Mutating a minibinder against a universal stress protein

The target is a universal stress protein from Actinomycetota.

Target sequence: MSIRKEFSRVVVGVDGSPSSKAALEFAAEEAKLRHAVLEIVHIWGLPTMAYGGYVSQLDDFEKDGVKFLDEIMTKAKESYPDITIESTIRQGPPAMALIERGNNADLVVVGSRGHGGFTGLMLGSVSQQLAHHANFPLVIVRNAKN

Starting binder sequence: QDYDIFDFVLVLNGYTYDIKYIEDKDGNVEIQAIAAKPLSEGEFKKSAEDVKEFLAFLFNLKSFRFIPYPQ

Every structure and every effect on binding here is computed by a predictive model, not measured.

The first variant is L10E, and honestly, it looks like a big step backward in predicted binding. Binder L10 sits in the first strand and only grazes target L138 and V139, yet with glutamate there the model cannot place the binder reliably. A charge beside these hydrophobic residues is probably costly, though the binder's own fold could also be suffering. The starting design remains the template, meaning the best design so far, on which the next variant is built.

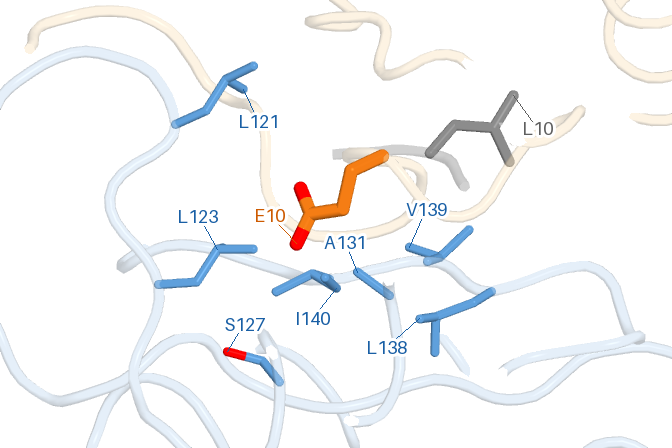
L10E laid onto the template's pose near target L138, V139 and I140, with the old side chain in gray, the new one in orange and target residues in blue. Dashes in these pictures mark polar contacts in a single prediction; the discussion ignores those that don't recur across predictions.

With the template as the baseline, V9P sharply lowers predicted affinity. Binder V9 lies against target L121 and I140, and its backbone hydrogen bonds to that of I140, pairing a binder strand with a target strand. The proline variant has no dependable pose. Proline lacks an amide hydrogen and fits strands poorly, so it likely breaks this pairing. V9 stays.

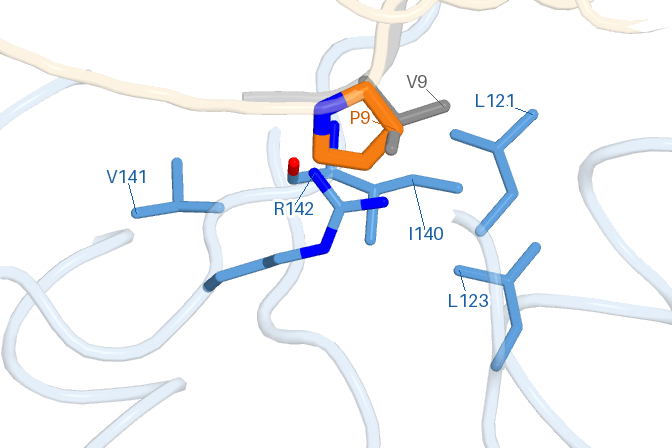
V9P laid onto the template's pose, near target L121, L123 and I140.

For L10E+F54Y, the model estimates greatly diminished binding. In the template, F54 on the binder's first helix rests against target I3 and L107, while L10 brushes target L138 and V139. The variant yields no convincing complex and is dropped. Since L10E does similar damage alone, this says little about the tyrosine.

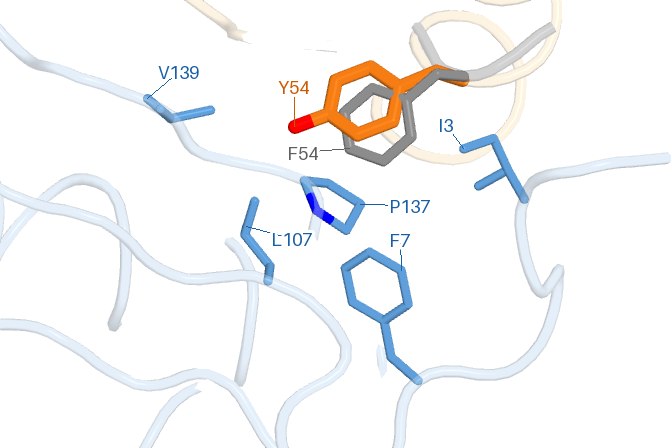
F54Y from L10E+F54Y, laid onto the template's pose near target I3, L107 and P137.

Seemingly, the F6L+F57S variant has a higher predicted affinity than the template. In the binder's first strand, F6 has no consistent partner, whereas L6 lightly touches target F26. On the helix, F57 leans on target K5, whereas S57 just reaches target R34. Binder L12 and F54 also lose their packing with target I3. These contacts offer no clear reason for the gain, and neither mutation can be credited alone. The pair becomes part of the template.

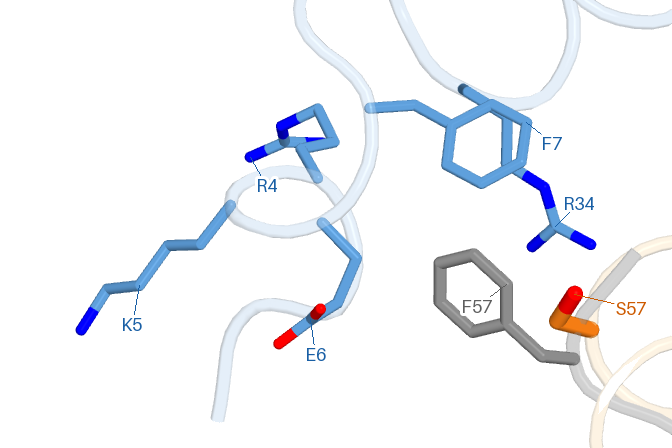
F57S from F6L+F57S, with target R4, K5, F7 and R34.

Under I5V+L6I, interaction with the target is expected to be about the same. Binder position 5 makes no stable contact as either isoleucine or valine, and position 6 gives up only its faint touch on target F26. Both are conservative swaps in a barely engaged part of the strand, which may be why they matter so little. Neither is kept.

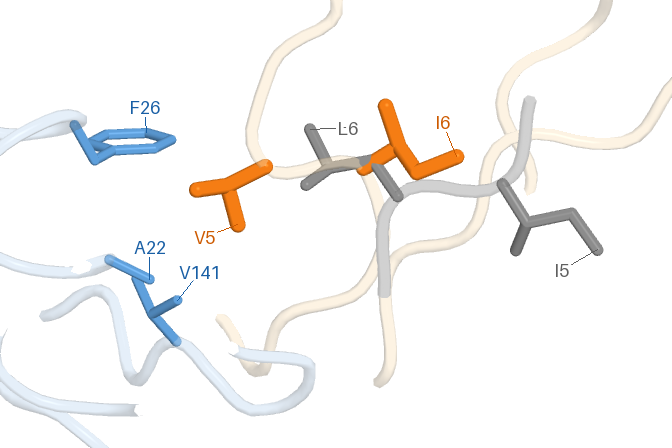
I5V+L6I, with the old binder laid onto the new pose near target A22, F26 and V141.

Honestly, the V9I mutant looks like a wash in the prediction. Binder I9 keeps valine's backbone hydrogen bond and packing with target I140, and also reaches target L123. Both side chains are hydrophobic, beta-branched and comfortable in strands, which presumably preserves the pairing. The added contact brings no evident benefit, so the template keeps valine.

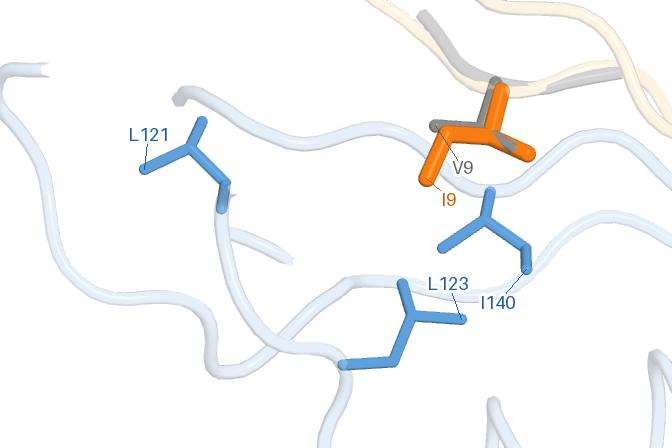
V9I beside target L121, L123 and I140.

Taken against the template, L10S+F54Y lowers computed affinity by a wide margin. Beforehand, binder L10 skims target L138 and V139, and binder F54 sits on target P137. Afterward, there is no trustworthy pose to inspect. Losing a hydrophobic strand residue is a plausible cause, but so is pushing a tyrosine hydroxyl into a nonpolar patch, and this variant cannot separate them. Both mutations are discarded.

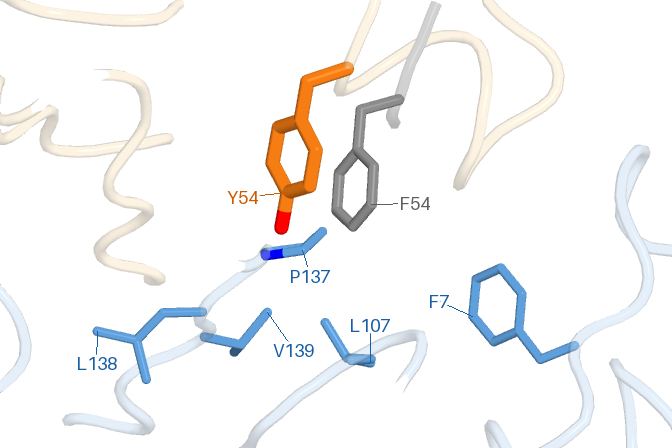
F54Y from L10S+F54Y, with target F7, L107 and P137.

The model estimates that P70M leaves binding essentially unchanged. This loop position near the binder's C-terminus has no lasting contact with the target as proline or methionine, so the new side chain apparently has nothing to act on. P70 stays.

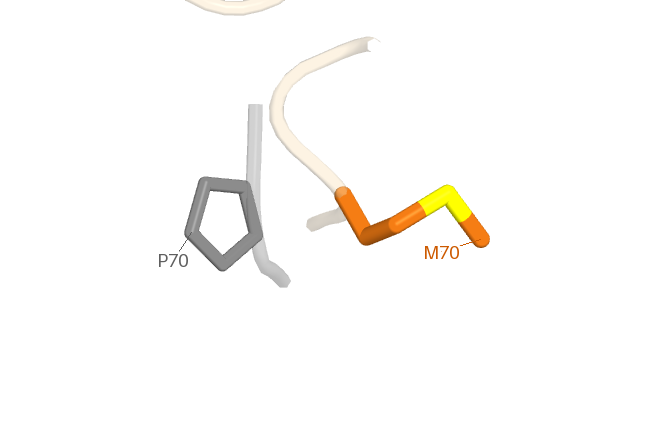
P70M, with the old binder laid onto the new pose and no target residue close enough to draw.

The D7Q variant's modelled affinity seems to match the template's. Binder D7, in the first strand, forms a salt bridge with target R142. Neutral Q7 instead lies along that arginine and shares a backbone hydrogen bond with it. One kind of contact may be compensating for the other, which suggests the charge here is dispensable. The template retains D7.

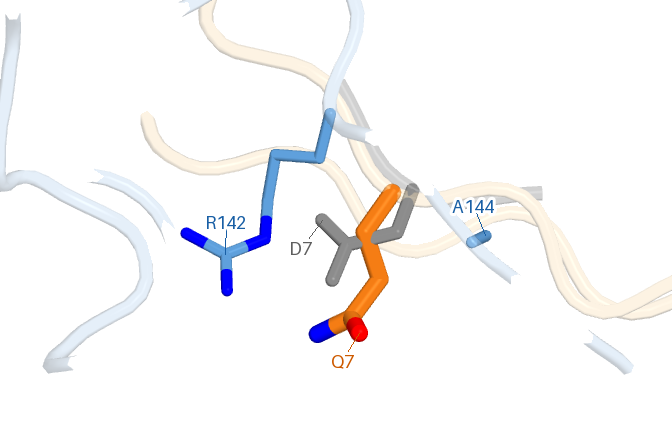
D7Q beside target R142 and A144.

Under V9R, interaction with the target is predicted to be strongly disfavored. Binder V9 supplies both packing and a backbone hydrogen bond to target I140, and with arginine the model settles on no reliable arrangement. Arginine can still make backbone hydrogen bonds, so the likely trouble is a long, charged side chain in a greasy spot that accepts valine and isoleucine. The mutation is dropped.

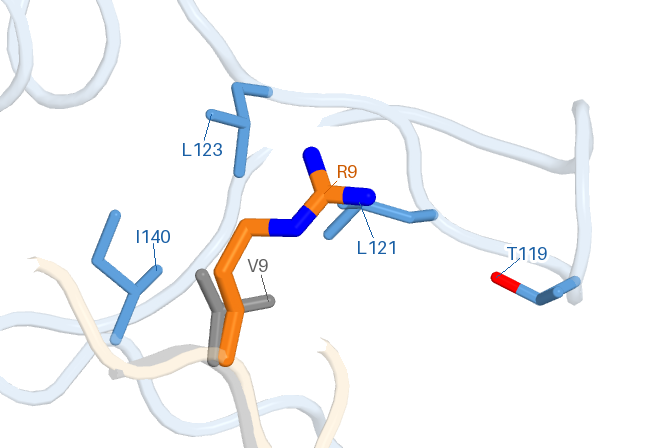
V9R laid onto the template's pose, near target T119, L121, L123 and I140.

Frankly, F8R+L10F looks like a major setback for predicted binding. In the template, binder F8 presses against target V139, and L10 makes glancing contact with target L138 and V139. The variant cannot be docked with any certainty. Arginine may be putting charge on a hydrophobic surface, phenylalanine may be too bulky at position 10, or both. The template is unchanged.

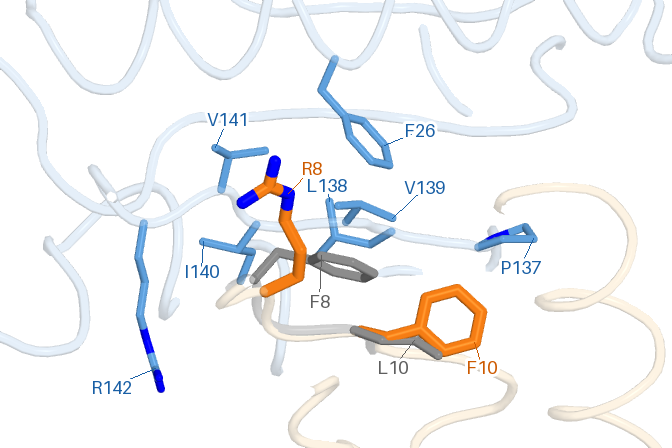
F8R+L10F, with target F26 and the stretch from P137 to R142.

Relative to the template, I34Q raises predicted affinity. Binder position 34 lies in the third strand and has no persistent target contact before or after, so the contacts do not explain the gain. An indirect effect on the binder's own sheet is possible, but that is a guess. Q34 joins L6 and S57 in the template.

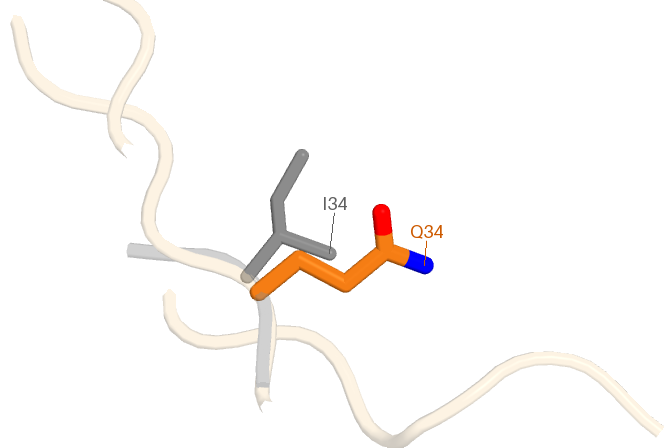
I34Q, with no target residue close enough to draw.

Next is S57F, a return to the starting residue, and the model estimates that it greatly boosts binding. Binder S57 offers a hydrogen bond from its backbone to target R34. F57 keeps that bond and nestles against target R4, F7 and R34. Elsewhere, binder D7 gains a salt bridge with target R142, binder F54 picks up target F7, and binder L58 picks up target F26. A ring suits the aromatic F7 and the long stems of the arginines, and probably helps seat the whole helix. This also hints that F6L, rather than F57S, drove the earlier gain, although F6L is not tested alone and the background now includes Q34. F57 goes into the template.

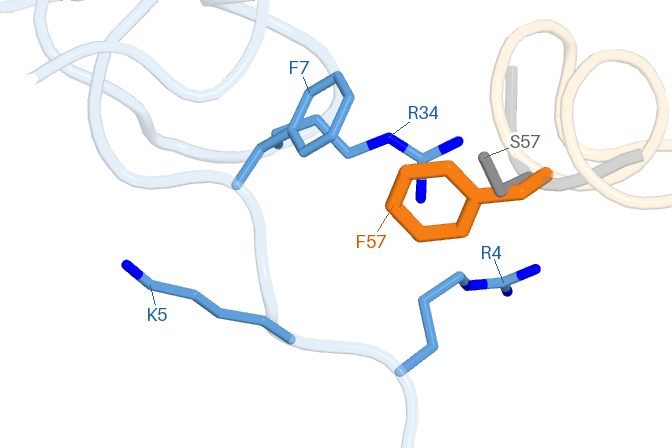
S57F among target R4, K5, F7 and R34.

Seemingly, I5F has the same computed affinity as the template, or close to it. Binder I5 only brushes target A144 and K145, and F5 finds no regular partner. With valine also neutral here earlier, the position appears to contribute little. I5 stays.

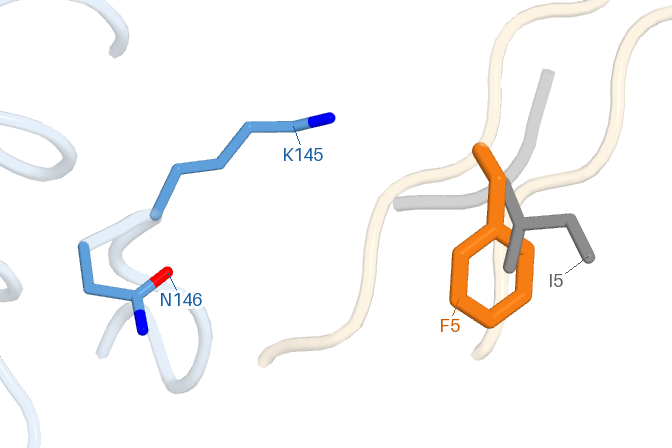
I5F near target K145 and N146.

Under F57Y, the modelled interaction is largely unaffected. Binder Y57 keeps the packing with target F7 and R34 and the backbone hydrogen bond to R34. It trades contact with target R4 for E6, and adds hydrogen bonds to E6 and the backbone of F7, while binder L58 loses its backbone hydrogen bond to target R34. The shared ring is probably what counts, with the new polar contacts perhaps only offsetting the losses. The template keeps F57.

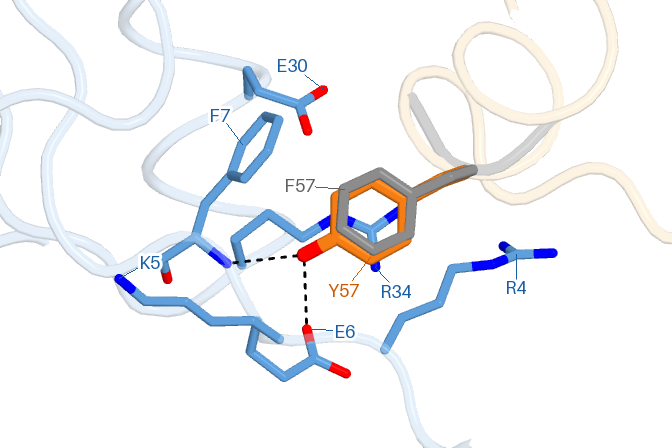
F57Y among target R4, E6, F7 and R34.

Honestly, D7P+D18N looks like a large step backward in predicted binding. Binder D7 holds target R142 through a backbone hydrogen bond and a salt bridge, and D18 in the binder's second strand forms a salt bridge with the same arginine. P7 barely reaches R142, N18 has no stable contact, and binder F54 comes away from target F7. Since D7Q is tolerated, losing the charge at position 7 alone is an unlikely explanation. Proline's effect on the backbone, the loss of D18 or the removal of both acids could each be responsible. The pair is rejected.

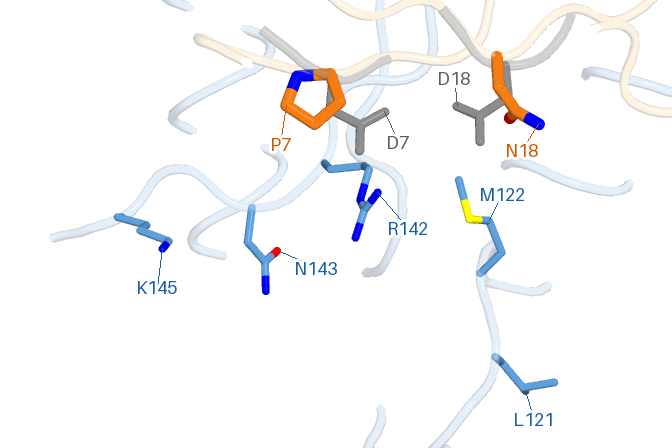
D7P+D18N, with target L121, R142 and N143.

The best design overall is the start plus F6L+I34Q, with F57 restored, and it is predicted to bind far better than the start, with a confidently modelled interface.

Final binder sequence: QDYDILDFVLVLNGYTYDIKYIEDKDGNVEIQAQAAKPLSEGEFKKSAEDVKEFLAFLFNLKSFRFIPYPQ

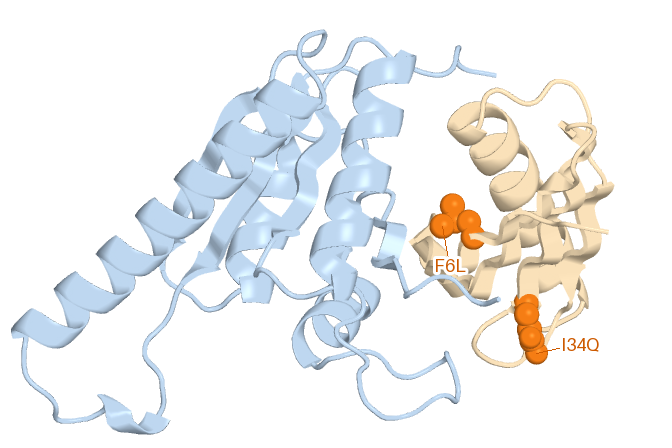
The whole final complex, with the target in pale blue, the binder in pale orange and the side chains changed by F6L+I34Q as orange spheres.

What the predictions favor for this target is, first, a binder strand paired with its own: binder D7, V9 and V11 make backbone hydrogen bonds to target R142, I140 and L138, respectively. Position 9 does best with valine or isoleucine. Its neighbors are best left hydrophobic, with binder F8 on target F26 and V139, binder V11 on target A131 and L138, binder L12 on target P137, and leucine at binder position 10 despite its light contact. Binder D7 and D18 supply acids for target R142, though glutamine serves at 7 when D18 is present.

The predictions also favor a hydrophobic helix face, with phenylalanine or tyrosine at binder position 57 against target F7 and R34. Around it, binder F54 covers target F7 and P137, and binder L58 and F59 meet target F26. Binder L6 and Q34 are worth keeping, though why they might help is unclear, and positions 5 and 70 tolerate the swaps tried. The things to avoid are proline in the pairing strand, charge in its hydrophobic middle and a small polar residue like serine at 57. Leaving target R142 without an acidic partner may also be costly.